Mutating a minibinder against a RelE/ParE family toxin

The target is a RelE/ParE family toxin from a type II toxin-antitoxin system in Nocardioidaceae, and the sequence used may be one domain of the protein.

Target sequence: MSVDLTEAVDYYRSIDADLPMRFADSYAQAVQQVWAHPTAIAEYLPGWRRVLLRTFPYLLVYAVDDEQIHVVGLFHTRRNPEFIKQTVGSRGDR

Starting minibinder, 78 residues: QDKDKEFILALIKLKFTEIAAGFKSKKQKEEVFKIIEPLEKYDYKFLEKLYEKLVKNAEKLNDVEEIKKLIKEVEKNQ

Modelled complex:
Amino acid sequence: MSVDLTEAVDYYRSIDADLPMRFADSYAQAVQQVWAHPTAIAEYLPGWRRVLLRTFPYLLVYAVDDEQIHVVGLFHTRRNPEFIKQTVGSRGDR
Amino acid sequence: QDKDKEFILALIKLKFTEIAAGFKSKKQKEEVFKIIEPLEKYDYKFLEKLYEKLVKNAEKLNDVEEIKKLIKEVEKNQ
């Protein structure tokens, strides 16, 4: 399952008061990179691309269709790669 | 105090980013980040109310002007 952003922020708040904004900044930076250069990063699965968040162990997974960006979700890097592939395929069919 | 405000601002930034992902225009997506910094001038109570409205209306917000209208709506009700 893709990461719930609110739960992630709550988790980081419990660790250090500075982490929520740093996480939000890292997420926003990744999304902005993707929006600025939608096809710069090669596909890791047919139709899907991924980018690693700076300083946090998450992959932002997205698709590009006619220059439109569709964020599929955010996944912790320690998740089983096969689980990520199954989740991405399911959300992509929608 | 200030920590609570930074927490709610982080939530708002994430929600703006999620909403902007649905915008069709690259310019609109970029404009969203310009409206986040000025939000630091508002107090926690305002920001909490703004966040509640962002969550409630997220699927209906299709451009930056609709977000700005929500901000003005919260200002009028304060």

The site is mostly helical. It includes the target's nonpolar Leu5, Val9, Pro20, Met21, Ala24, Tyr27, Val31 and Trp35, along with charged Asp10, Arg13, Asp18 and Asp25. The binder meets it with helices 1 and 2.

All structures and binding outcomes here are computed, not measured. Each variant is made from the baseline, the best design so far, and compared with it.

1. K3R/K13R/F33D earns a predicted verdict of a large loss. Binder Arg3 keeps the contact with target Ala17, and Arg13 keeps the salt bridge to target Asp25. In helix 2, however, Phe33 lay against the target's Ala28, Gln32 and Trp35, and Asp33 holds none of them. Replacing that ring with a small charged group is the likeliest cause, though it is not tested alone.

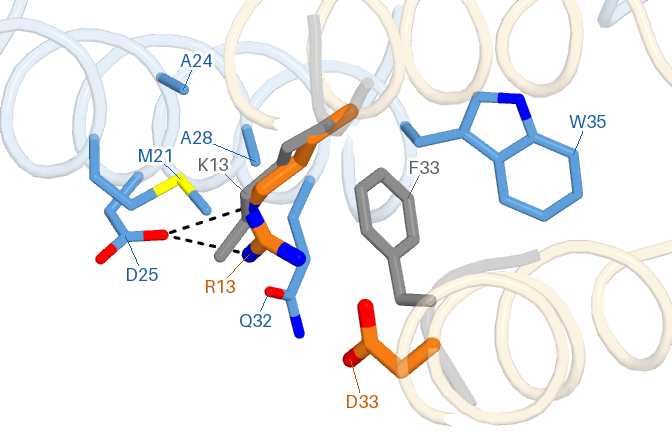
K13R and F33D near target Met21, Ala24, Asp25, Gln32 and Trp35, with old side chains gray, new ones orange and target residues blue. The close-ups each come from a single predicted structure, whose polar contacts are dashed; only those that persist from model to model count as bonds in the text.

2. Following F7K/T17S/E18D, the binder is predicted to bind much more weakly. In helix 1, Lys7 gains a salt bridge to target Asp10, but lacks Phe7's contact with target Pro20 and puts a positive charge beside target Arg13. Ser17 trades target Val31 for Ala28, and Asp18 only grazes the target. The new ion pair seems a poor exchange for nonpolar surface.

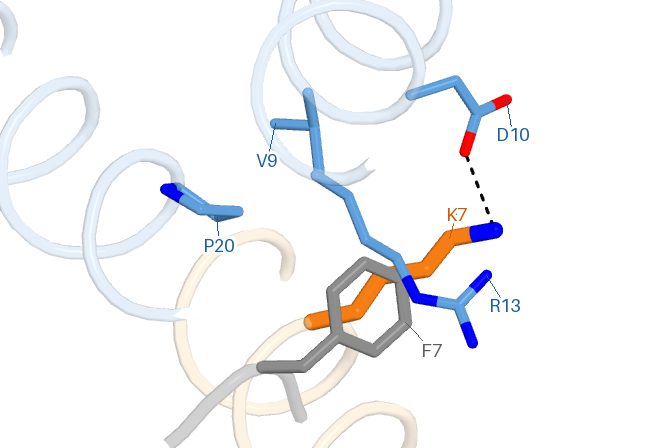
F7K beside target Val9, Asp10, Arg13 and Pro20.

3. If you make E6W/L14Q/K26R, predicted binding drops sharply. The complex cannot be modelled reliably, so the new contacts are unknown. Binder Leu14 had rested against target Val9, Ala24 and Tyr27, where a polar glutamine may fit poorly, but either of the other mutations could be responsible.

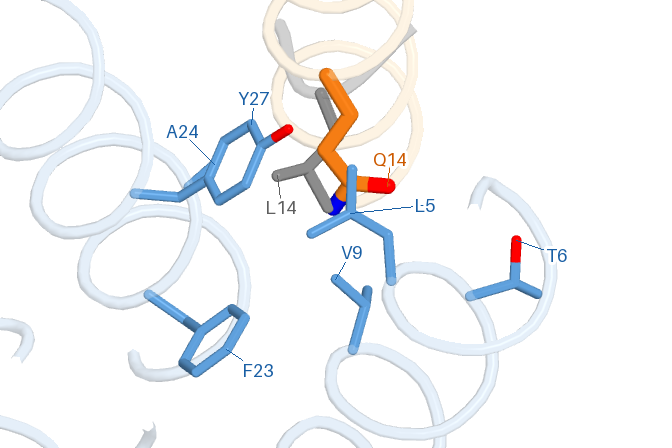
L14Q among target Leu5, Val9, Phe23, Ala24 and Tyr27.

4. For K13I/E40K, the computed verdict is a gain, and this variant becomes the baseline. Binder position 13 gives up its salt bridge to target Asp25, while the isoleucine keeps target Ala24 and adds Met21. Lys40 only brushes that methionine. Elsewhere, binder Leu9 reaches target Met21 and Lys26 reaches target Ala36, while Phe7 leaves target Pro20. Better nonpolar cover around Met21 plausibly helps, but the two mutations share the credit.

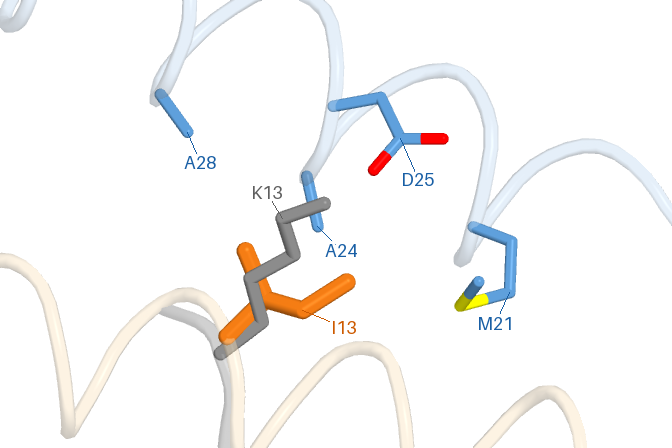
K13I beside target Met21, Ala24, Asp25 and Ala28.

5. With K15R/K41N, the binder is expected to hold the target far less tightly. Neither position makes a lasting contact before or after. New contacts appear elsewhere, including hydrogen bonds to target Glu67 and Gln68, but they do not explain the loss.

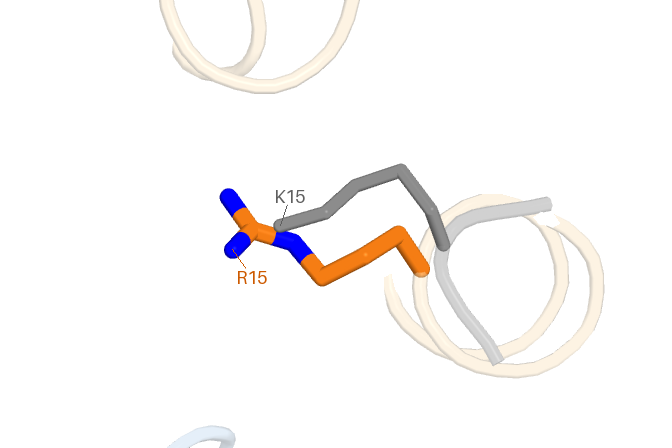
K15R, with no target residue close enough to draw.

6. Make L9V/A10M, and predicted binding falls steeply, with no dependable model of the complex. In the baseline, binder Leu9 touches target Met21, and Ala10 sits against target Pro20 and Met21. An alanine in contact suggests a close approach of the helix, which a long methionine might obstruct. Shortening Leu9 may also contribute.

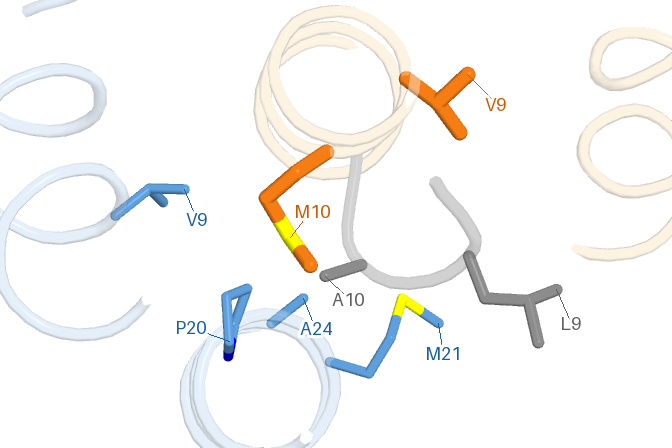
A10M and L9V near target Val9, Pro20, Met21 and Ala24.

7. K3R/K29R comes out as a predicted loss. Binder residue 3 still touches target Ala17, and residue 29 still lies against target Trp35. Both mutations preserve charge and contact partners, so the contacts offer no clear reason for the decline.

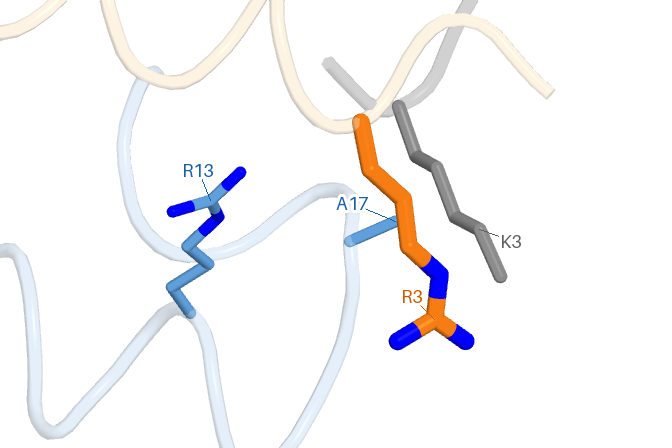
K3R near target Arg13 and Ala17.

8. Following K3M/K29F, modelled binding is much weaker. Binder Met3 lets go of target Ala17. Phe29 looks well placed, adding target Val31 and Gln32 to the Trp35 contact that lysine made. Yet although binder Lys26 now reaches Trp35, binder Ala20 and Phe33 both lose it. The new ring may displace its neighbors more than it adds to them.

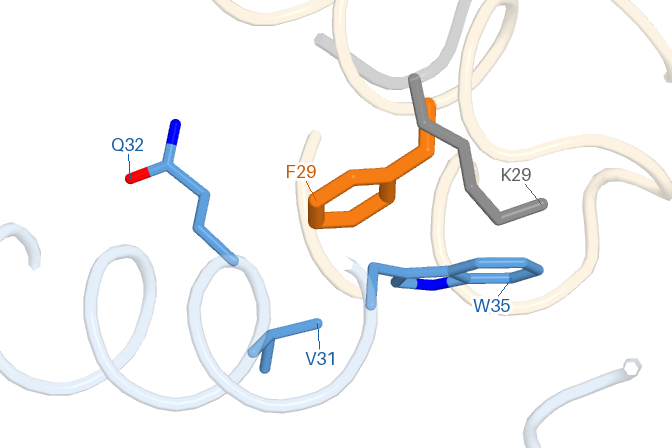
K29F against target Val31, Gln32 and Trp35.

9. If you make E6R/T17I/Q78N, predicted binding goes up, and the baseline takes on all three mutations. Binder Glu6 sat near target Asp18, two negative charges together. Arg6 forms a salt bridge there and adds a contact with target Ala17. Ile17 keeps threonine's contacts with target Tyr27, Val31 and Trp35 and adds Ala28, replacing a hydroxyl with hydrocarbon in a nonpolar patch. Asn78 stays off the target, and binder Lys3 and Leu9 lose their hold. The changes at 6 and 17 both make chemical sense, but their effects cannot be separated.

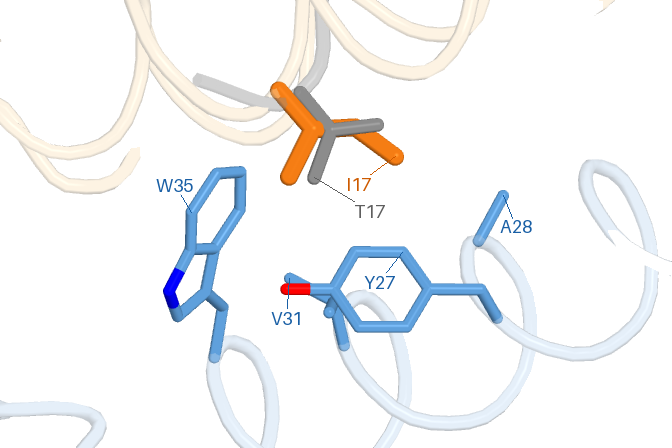
T17I among target Tyr27, Ala28, Val31 and Trp35.

10. The predicted verdict on L14V/E48K is neutral, so the baseline stays. Binder Leu14 touches target Leu5, Ala24 and Tyr27, whereas the shorter valine reaches only Leu5. Position 48, in helix 3, is off the interface in both forms. Leucine's full reach appears dispensable.

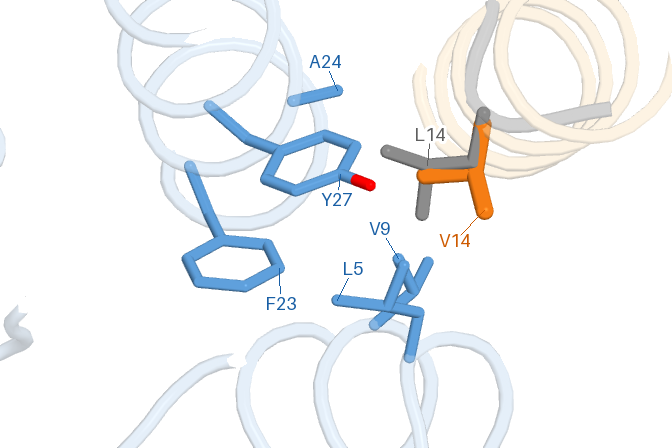
L14V near target Leu5, Val9, Phe23, Ala24 and Tyr27.

11. After A10E/A20L/K26R, the binder is predicted to bind far more weakly, and its placement becomes uncertain. Two small binder residues are enlarged: Ala10, against target Pro20 and Met21, and Ala20, against target Trp35. Lys26, which hydrogen-bonds to the backbone of target Ala36, changes too. Crowding at position 10 would fit variant 6, although K26R also appeared in the unresolved complex of variant 3.

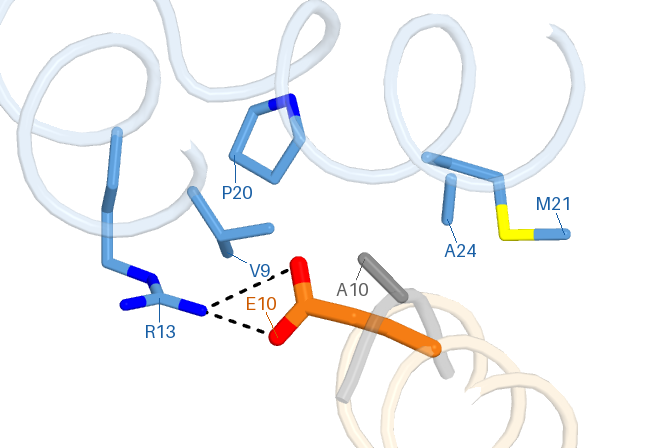
A10E near target Val9, Arg13, Pro20, Met21 and Ala24.

12. Introduce L14I/K26G/Y51L, and expected binding goes down a long way. Binder Ile14 keeps target Leu5 and Tyr27 but loses Ala24, and Gly26 gives up the hydrogen bond to target Ala36. Leu51 loses tyrosine's faint contact with target Thr6, which binder Leu11 also leaves. Since valine at 14 lost more contacts without a penalty, the missing Ala24 contact is an unlikely explanation, and the cause remains open.

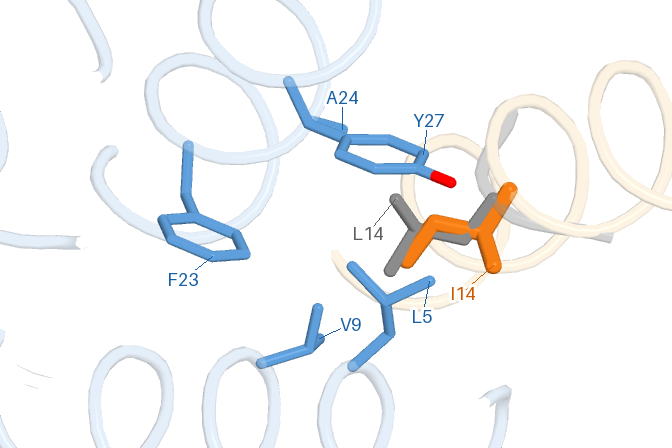
L14I near target Leu5, Val9, Phe23, Ala24 and Tyr27.

13. R6L/I13E/E30K is computed to be neutral, and is not carried forward. Binder Leu6 keeps target Met21 but loses Ala17 and the salt bridge to Asp18. Glu13 leaves Met21 for target Ala24, Asp25 and Ala28, hydrogen-bonding to the backbone of Asp25 despite their like charges. Lys30 makes no lasting contact. The new contacts may offset the lost ones, and neither Arg6 nor Ile13 looks indispensable.

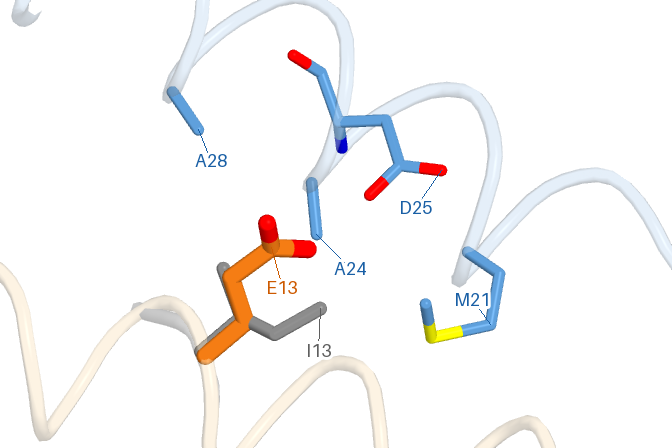
I13E beside target Met21, Ala24, Asp25 and Ala28.

14. Following K26E/K29F, predicted binding is much weaker. Binder Glu26 leaves target Ala36 for Trp35, and Phe29 again spreads over target Val31, Gln32 and Trp35. Helix 1 picks up target Met1 and Phe23, but binder Arg6, Leu11 and Ile17 lose target Met21, Thr6 and Trp35, respectively. As in variant 8, a ring at 29 accompanies the loss of other contacts with Trp35, suggesting that it disturbs the fit.

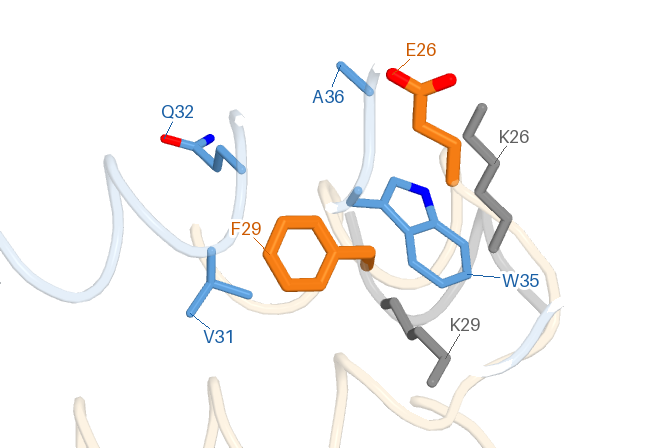
K29F and K26E near target Val31, Gln32, Trp35 and Ala36.

15. If you make L9F/L14V/E30K, predicted binding stays put, and so does the baseline. Binder Phe9 settles against target Met21, which leucine had only skimmed. Val14 again retains just target Leu5, and Lys30 again stays clear of the target. This supports valine being tolerated at 14, while the added ring brings no evident net benefit.

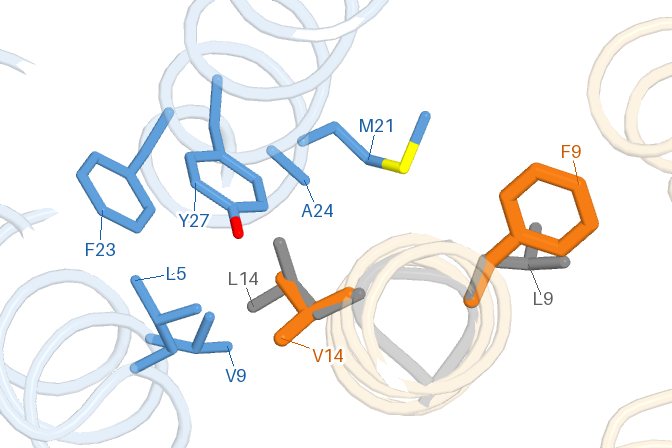
L14V and L9F near target Leu5, Met21, Ala24 and Tyr27.

16. K26L/K29V/F33L yields a large predicted loss. Binder Leu26 and Val29 both touch target Trp35, but the hydrogen bond to target Ala36 is gone. Leu33 loses Trp35 and only grazes target Ala28 and Gln32, and binder Ile17 and Ala20 lose Trp35 too. Together with variant 1, this suggests that position 33 benefits from phenylalanine's broad ring, beyond simply being nonpolar.

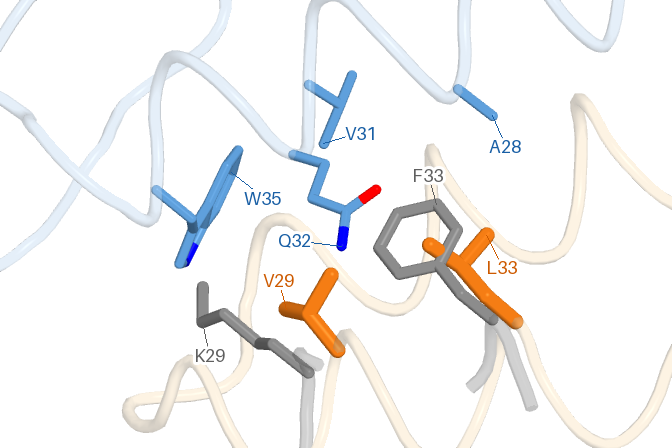
F33L and K29V near target Ala28, Val31, Gln32 and Trp35.

17. With L11K/K26G/E30T, the binder is expected to bind about as strongly as before, and the baseline is kept. Binder Leu11 touched target Thr6 and Val9, while Lys11 has only a faint contact with Val9. Gly26 again loses target Ala36. In exchange, binder Thr30, Lys3, Phe7 and Phe33 gain target Trp35, Ala17, Pro20 and Val31, respectively. The hydrogen bond from position 26 thus seems replaceable, and its absence alone is unlikely to explain variant 12.

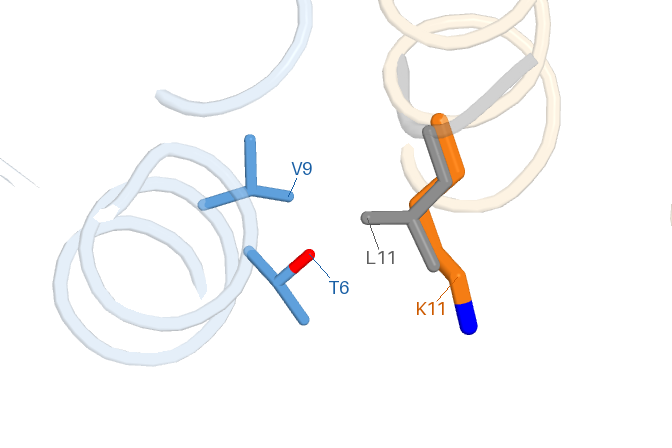
L11K beside target Thr6 and Val9.

The best design overall is variant 9, which carries E6R/K13I/T17I/E40K/Q78N relative to the start. It is predicted to bind far more strongly than the starting design, and its interface is modelled with confidence.

Final sequence: QDKDKRFILALIILKFIEIAAGFKSKKQKEEVFKIIEPLKKYDYKFLEKLYEKLVKNAEKLNDVEEIKKLIKEVEKNN

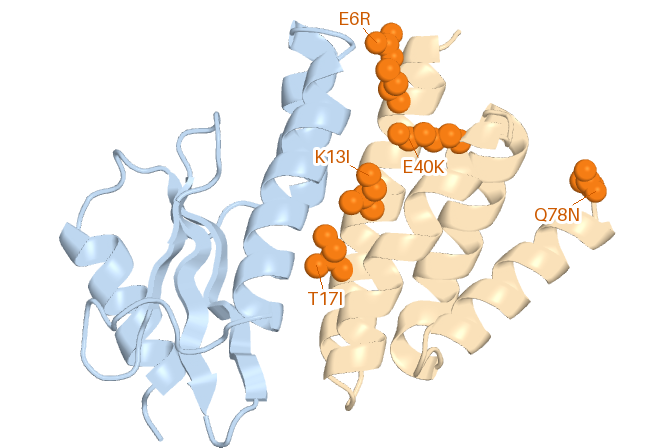
The final complex, with the target pale blue, the binder pale orange and the side chains that differ from the start as orange spheres.

The predictions favor a binder whose first helix lays nonpolar side chains along the site. Phe7 covers target Val9 and Arg13, Ala10 fits close to target Pro20 and Met21, and Ile17 spans target Tyr27, Ala28, Val31 and Trp35. Binder position 14 suits leucine or valine near target Leu5. Isoleucine at 13 and leucine at 11 extend this surface, though charged residues there were tolerated alongside other changes. At one end, binder Asp4 and Arg6 pair with target Arg13 and Asp18, with leucine an apparent alternative at 6.

At the other end, the predictions favor keeping binder Ile17, Ala20, Lys29 and Phe33 together around target Trp35, while Lys26's hydrogen bond to target Ala36 seems optional. They argue against enlarging Ala10, putting lysine at 7 or glutamine at 14, shrinking Phe33, or replacing Lys29, particularly with phenylalanine. Each of these cautions rests on mutations made in combination, and variant 5 shows that even changes away from the interface can carry a large predicted cost.